Mutating a minibinder against a DUF2147 protein

The target is a DUF2147 domain-containing protein from Chitinophaga.

Target sequence: MKISMQRGVAMLTLILGLFSTNAFSQSPDKINGEWINDQHDKKILFHKAGDGTYEGEMIWSKETKAKPGQTIIKGLKYKDNKYTGGQLYLPARDEWVKCSAVLKNDNTLEITGSKSMFSKTVTWTK

Starting binder sequence: ETELERARKMPNSRESQEHHIKVLMRLAKNGTPEERAESLALMREAREFLGPEIFAELVAAAQ

Computed backbone of the complex, before any changes:
């Protein structure tokens, strides 16, 4: 019987070497830099803030309502291959929601916003 | 503890979100007047937060 057939794979495959290299590819500063969302209509620039958390600025958006350079993600803390504890600004709602992120690899970043019992994940690439 | 209160304590996995939508839809159809009003409001909030595309996917999966 497969215990967590797909989840056990993540932990039990570390011996395969493939997932052992995940530790090296998951340096916290790899989130830094420019990312474009899956719809190619927004770009975000991540950097490490003075308090050690990671922040993202919207540096370009196809929509003219956005202010370039506005911080839209803040307070992300890296632990255990995830960025958690952050907030994401939703301009259309004028609202901050909970935010987390995961680097899937050097070129793929998933950012998740959460409110109440729902969450939404958007894939960003560089 | 209501179903909605319990749902708020669960992780926001895709499966949990599909379950929550199923519960909200059931209450919107078959609940007391108060349950129907609350569930419809929460579904509107979910649609606004998730966007129409993701919300429609959850509704389809919950049916």
């Amino acid at each position: 019987m497969k215990i967590s057939m797909q989840r056990g794979v993540a932990m039990l495959t570390l011996i395969l070497g493939l997932f052992s290299t995940n530790a090296f590819s998951q340096s916290p500063d790899k989130i830094n830099g420019e990312w474009i969302n899956d719809q190619h209509d927004k770009k975000i620039l991540f950097h490490k803030a003075g308090d050690g958390t990671y922040e993202g600025e919207m540096i370009w958006s196809k929509e003219t309502k956005a202010k370039p350079g506005q911080t839209i993600i803040k307070g992300l803390k890296y632990k255990d291959n995830k960025y958690t504890g952050g907030q994401l600004y939703l301009p259309a709602r004028d609202e901050w929601v909970k935010c987390s992120a995961v680097l899937k690899n050097d070129n793929t970043l998933e950012i998740t916003g959460s409110k109440s019992m729902f969450s939404k994940t958007v894939t960003w690439t560089k | 503890e209501t179903e909605l209160e319990r749902a708020r304590k669960m992780p926001n996995s895709r499966e949990s979100q599909e379950h929550h939508i199923k519960v909200l839809m059931r209450l919107a159809k078959n609940g007391t007047p108060e349950e129907r009003a609350e569930s419809l409001a929460l579904m509107r909030e979910a649609r606004e937060f998730l966007g129409p595309e993701i919300f429609a996917e959850l509704v389809a999966a919950a049916q």

All structures here come from a model, and every effect on binding is predicted from them rather than measured.

The first candidate is Ala7Val + Leu50Lys. The binder's Ala7, in helix 1, grazes target Met117, while Leu50, in helix 3, packs on target Phe118 and hydrogen-bonds through its backbone to target Lys120. The candidate is predicted to bind far worse than the starting design, which remains the reference. No reliable pose emerges, perhaps because lysine brings a charge against an aromatic ring.

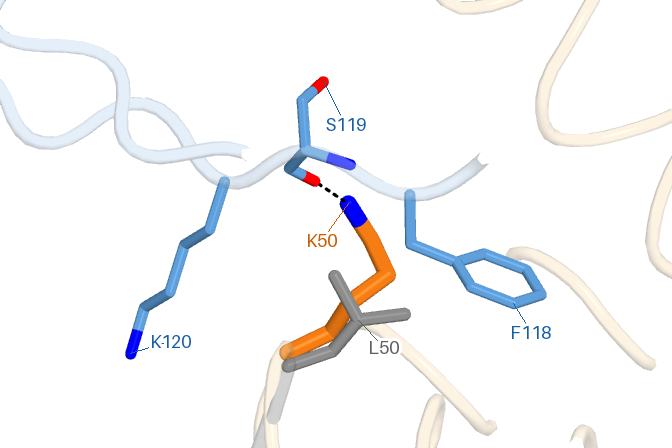
Leu50Lys near target Phe118, Ser119 and Lys120, with the old side chain gray, the new one orange and target residues blue. Throughout, dashed lines are the polar contacts of just the one model drawn; some don't hold up in repeat predictions, and the text doesn't count them.

Leu4Ser + Leu50Val changes the same leucine along with Leu4, a helix 1 residue without lasting target contact. This is a poorer predicted binder, with an uncertain pose. Valine is hydrophobic, but may be too short to cover target Phe118.

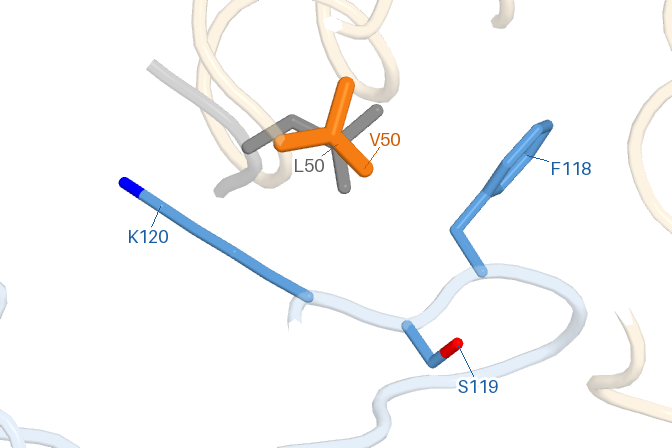
Leu50Val beside target Phe118, Ser119 and Lys120.

In Leu4Val + Phe49Gln, the second mutation replaces a helix 3 ring that lies against target Leu90, Val97, Ser114, Lys115, Phe118 and Ser119. The modelled interaction gets much weaker, and the binder finds no dependable placement. Polar, flexible glutamine probably cannot fill that partly hydrophobic pocket.

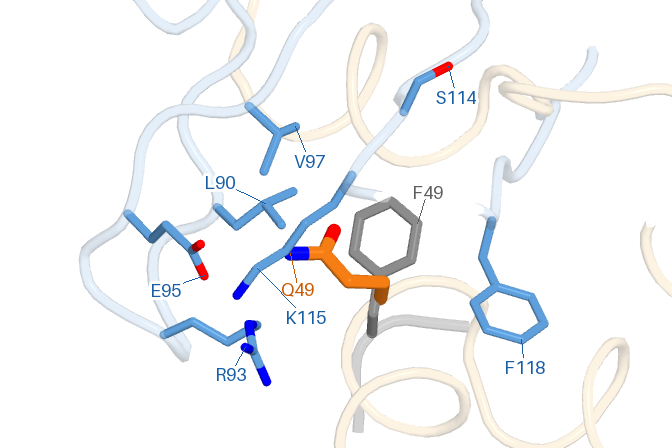
Phe49Gln, laid onto the reference pose, among target Leu90, Arg93, Val97, Lys115 and Phe118.

Ala7Leu + Glu48Met alters the light contact with target Met117 and a helix 3 glutamate that forms a salt bridge with target Arg93. Predicted binding is about the same, so the reference stays. Leu7 now packs on Met117 and the binder's His20 hydrogen-bonds to that residue's backbone, while Met48 only brushes Arg93. Either the salt bridge matters little or the gains offset its loss.

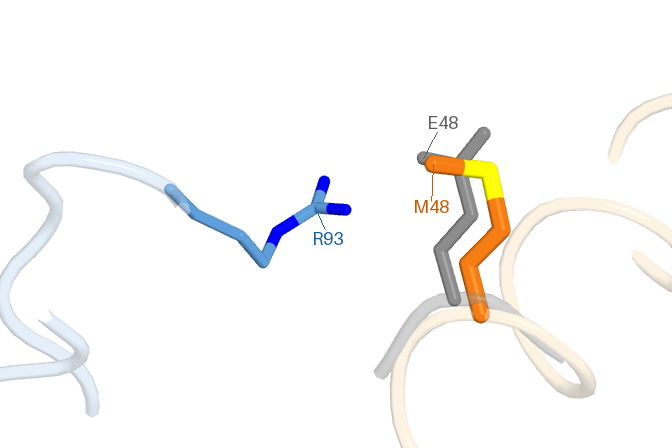
Glu48Met next to target Arg93.

His20Trp + Leu50Gly replaces a helix 2 histidine resting on target Met117 and the leucine on target Phe118. By the model, this candidate is far less likely to bind. Its pose is unresolved: tryptophan may crowd Met117, while glycine removes a packing side chain and tends to destabilize helices.

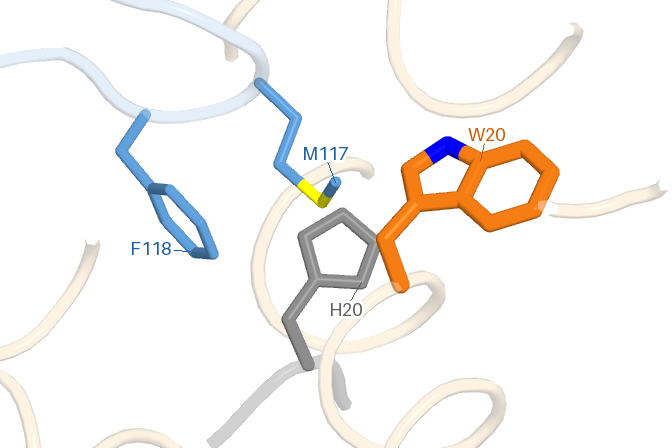
His20Trp with target Met117 and Phe118.

Ala7Leu + His20Ala changes two residues that meet target Met117, the alanine lightly and the histidine closely. It is a better predicted binder and becomes the reference, carrying both mutations forward. Leu7 and Ala20 both pack on Met117, plausibly giving its nonpolar side chain a better-fitting hydrophobic surround. Ala7Leu brought no net gain alongside Glu48Met, so the benefit may need both mutations or come from His20Ala.

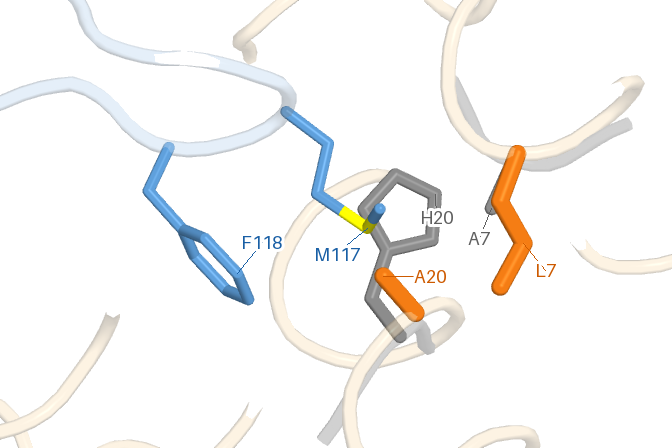
His20Ala and Ala7Leu around target Met117 and Phe118.

Next comes Asn12Gly + Leu50Phe. In the reference, the loop residue Asn12 touches target Met117 and bonds through its backbone to target Ser119, and Leu50 still sits on target Phe118. The modelled interaction weakens. Gly12 keeps that hydrogen bond and adds one to the backbone of target Thr121, and Phe50 stays on Phe118. However, the binder's Ala20 and Ile21 lose their packing and its Gln17 loses a bond to Ser119, suggesting that helix 2 shifts.

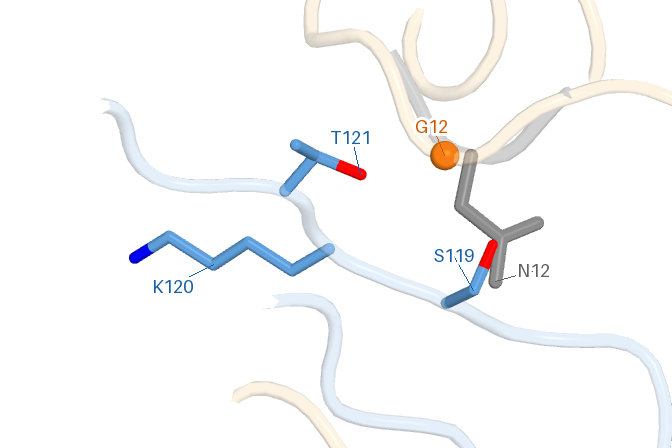
Asn12Gly near target Ser119, Lys120 and Thr121, with the old binder laid onto the new pose.

Leu24Ile + Leu58Lys involves two neighbors of target Phe118: Leu24 in helix 2 skims it, and Leu58 in helix 4 packs against it. The candidate is predicted to bind worse. Ile24 makes only glancing contacts, Lys58 leaves the ring to graze target Ser119, and Asn12 loses its backbone bond. A likely cost is the loss of nonpolar cover for Phe118.

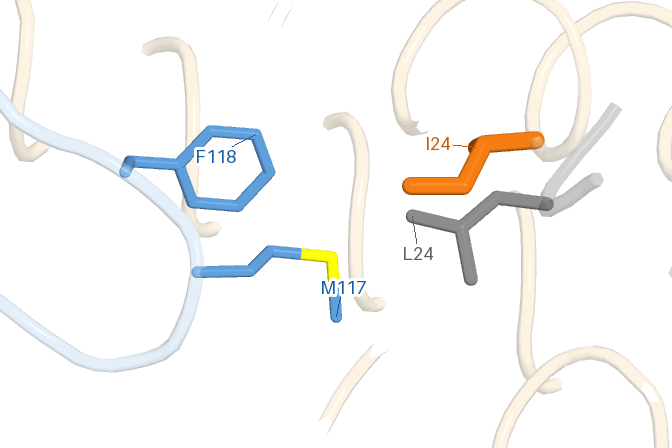
Leu24Ile near target Met117 and Phe118.

Leu24Val + Phe49Tyr changes that lightly touching leucine and the pocket-filling ring, which in this reference also meets target Gly113. The result is a far poorer predicted binder, without a trustworthy pose. Tyrosine adds only a hydroxyl, so the pocket may lack room or a partner for it, though Val24 could share the blame.

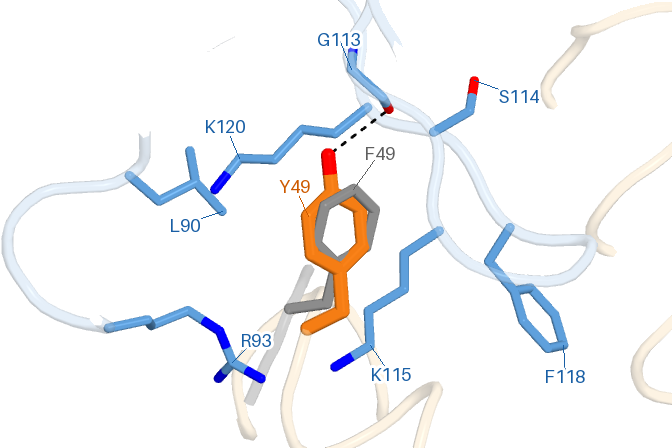
Phe49Tyr among target Leu90, Gly113, Ser114, Lys115 and Phe118.

In Gln17His + Leu50Phe, both original residues pack on target Phe118, and Gln17, in helix 2, also hydrogen-bonds to the backbone and side chain of target Ser119. Binding is less likely, by the model. Both replacements still touch Phe118, but His17 keeps only the bond to Ser119's backbone. Contacts shuffle elsewhere, with Phe49 losing target Val97 and Ala20 losing target Met117. The bulkier rings may disturb the fit.

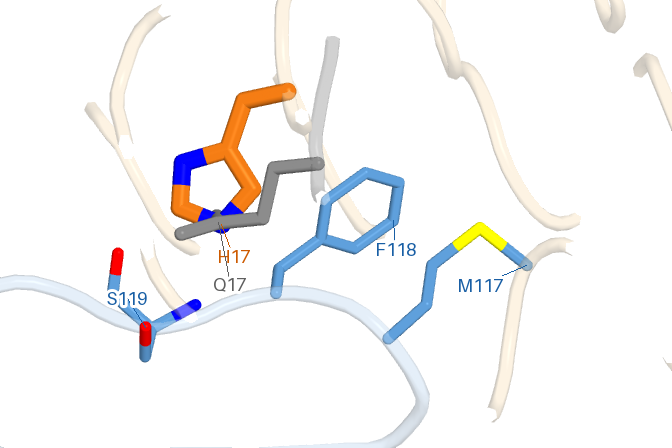
Gln17His beside target Met117, Phe118 and Ser119.

Ile54Asp + Leu58Met changes helix 4, where Ile54 lies against target Lys120 and Leu58 against target Phe118. The modelled interaction is essentially unchanged, and neither mutation is kept. Asp54 forms a salt bridge with Lys120, Met58 preserves the packing, and Leu50 regains the backbone bond to Lys120 seen in the starting design. Lysine has a nonpolar stem and a charged tip, which may explain why either partner serves.

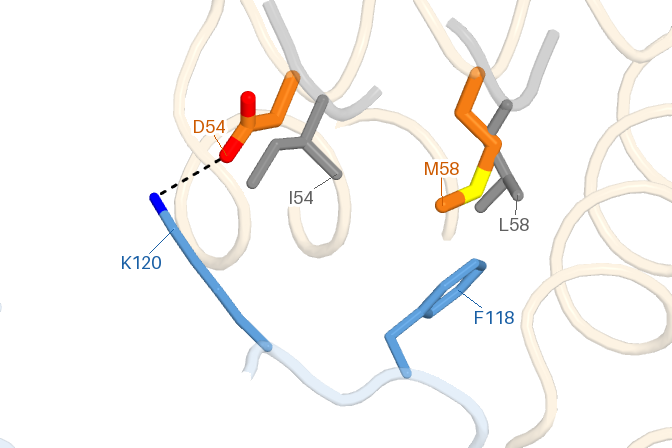
Ile54Asp and Leu58Met with target Phe118 and Lys120.

Gln17Phe + Leu50Ile returns to the glutamine bonded to target Ser119 and the leucine on target Phe118. This candidate is predicted to bind much worse and cannot be placed with confidence. Phenylalanine cannot make glutamine's hydrogen bonds, and isoleucine, branched close to the backbone, may fit less well than leucine.

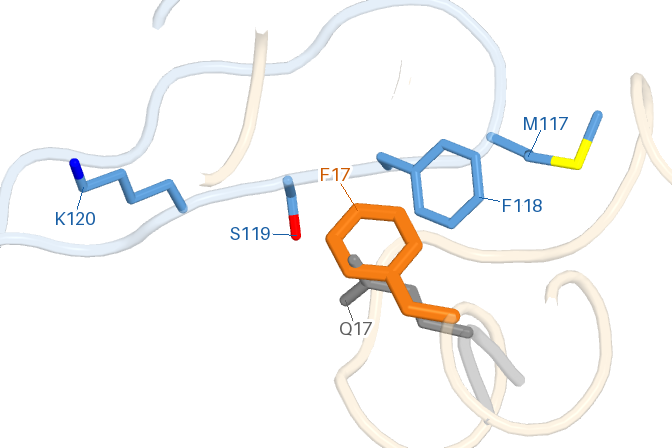
Gln17Phe, laid onto the reference pose, near target Met117, Phe118, Ser119 and Lys120.

Asn12His + Ala20Pro replaces two residues touching target Met117, the first also backbone-bonded to target Ser119. It is a poorer predicted binder. Both new residues still reach Met117, but positions 12 and 17 each lose a bond to Ser119, and Leu58 comes off target Phe118. Proline may distort helix 2, although the histidine could also contribute.

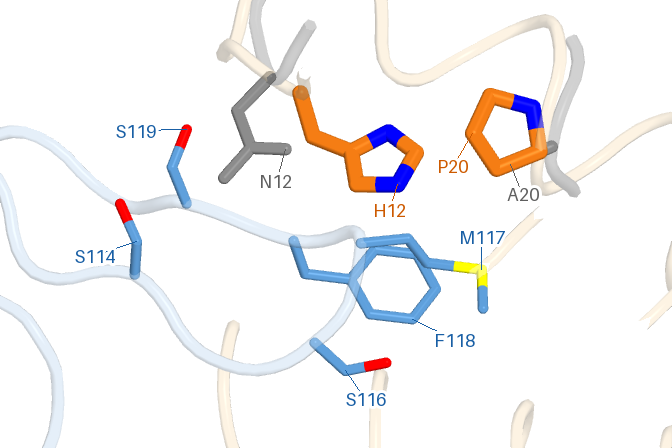
Asn12His and Ala20Pro near target Ser116, Met117, Phe118 and Ser119.

Arg8Gly + Asn12Met changes the same loop position and a helix 1 arginine that skims target Ser116 and Met117. The modelled interaction gets weaker. Met12 packs on target Met117 and Ser119 and keeps the backbone bond, while Gly8 grazes Met117. These contacts do not explain the decline; glycine might loosen the helix.

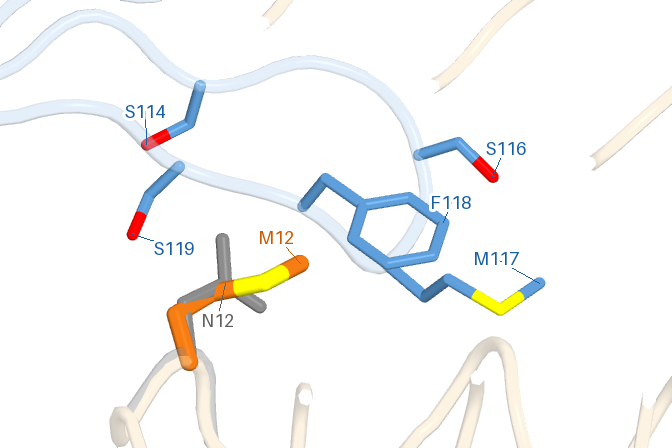
Asn12Met alongside target Ser116, Met117, Phe118 and Ser119.

Ala46Phe + Phe49Asp alters helix 3 at a small residue pressed against target Phe118 and at the pocket-filling ring. The model rates it far less likely to bind and gives no convincing pose. Burying aspartate's charge is probably costly, and a ring may not fit in alanine's space.

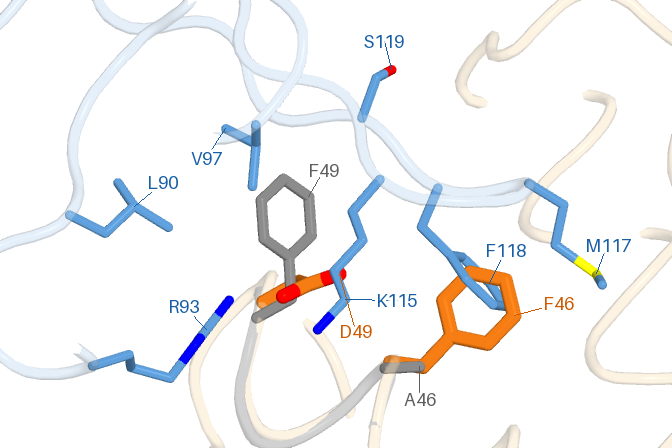
Phe49Asp and Ala46Phe, laid onto the reference pose, near target Leu90, Val97, Met117 and Phe118.

Asn12Ile + Met43Leu pairs the loop residue contacting target Met117 and Ser119 with a helix 3 methionine that makes no consistent target contact. It is predicted to bind far better and becomes the reference, with both mutations retained. Ile12 packs on Met117 and target Phe118, Ala20 and Leu24 now pack on Phe118 too, and Leu50 bonds to target Lys120 again. Positions 12 and 17 each give up a hydrogen bond to Ser119, so tighter nonpolar packing seems to outweigh them. Glycine, histidine and methionine at position 12 did not pack on Phe118, which points to isoleucine's shape. Still, Leu43, though it stays off the target, could help from within the fold.

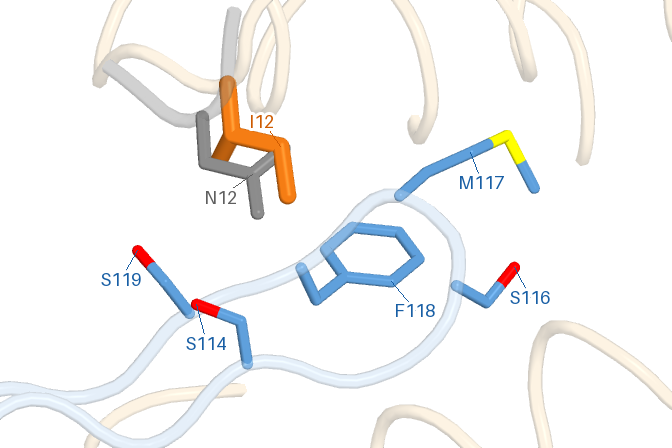
Asn12Ile beside target Ser116, Met117, Phe118 and Ser119.

Leu42Phe + Phe49Thr changes a helix 3 leucine that rests on target Met117 in this reference, together with the ring in the pocket. The modelled interaction becomes far weaker, and no pose is well supported. Small, polar threonine probably leaves the pocket underfilled, and the effect of Phe42 cannot be separated out.

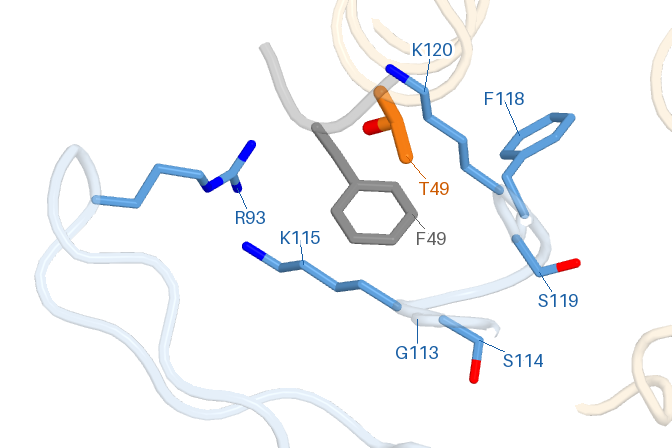
Phe49Thr among target Gly113, Ser114, Lys115, Phe118 and Ser119.

The best design overall is therefore Ala7Leu + Asn12Ile + His20Ala + Met43Leu, a far better predicted binder than the start, with a confidently modelled interface.

Final binder sequence: ETELERLRKMPISRESQEHAIKVLMRLAKNGTPEERAESLALLREAREFLGPEIFAELVAAAQ

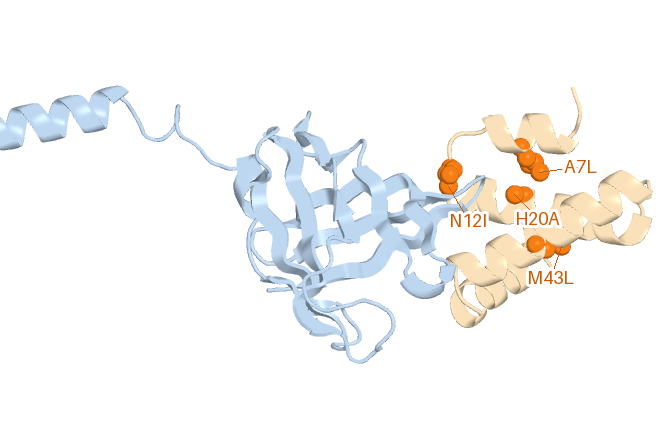
The final complex, with the target pale blue, the binder pale orange and side chains that differ from the start as orange spheres.

The predictions favor a close hydrophobic enclosure of target Met117 and Phe118. On the binder, Leu7 and Leu42 cover Met117, Ile12 and the small Ala20 touch both, and Ile21, Leu24, Ala46, Leu50 and Leu58 surround Phe118. Gln17 adds packing and a hydrogen bond to the backbone of target Ser119. The binder's Phe49 fills the pocket by target Leu90 and Val97. At the edges, the contacts of binder positions 48 and 54 with target Arg93 and Lys120 appear more tolerant, with or without salt bridges.

Every candidate replacing Phe49 or Leu50 is predicted to bind worse, even with similar side chains, although each also carries a second mutation. The predictions thus favor keeping both, and avoiding charges beside target Phe118, added rings at binder positions 17, 20 and 46, and glycine or proline in the contacting helices.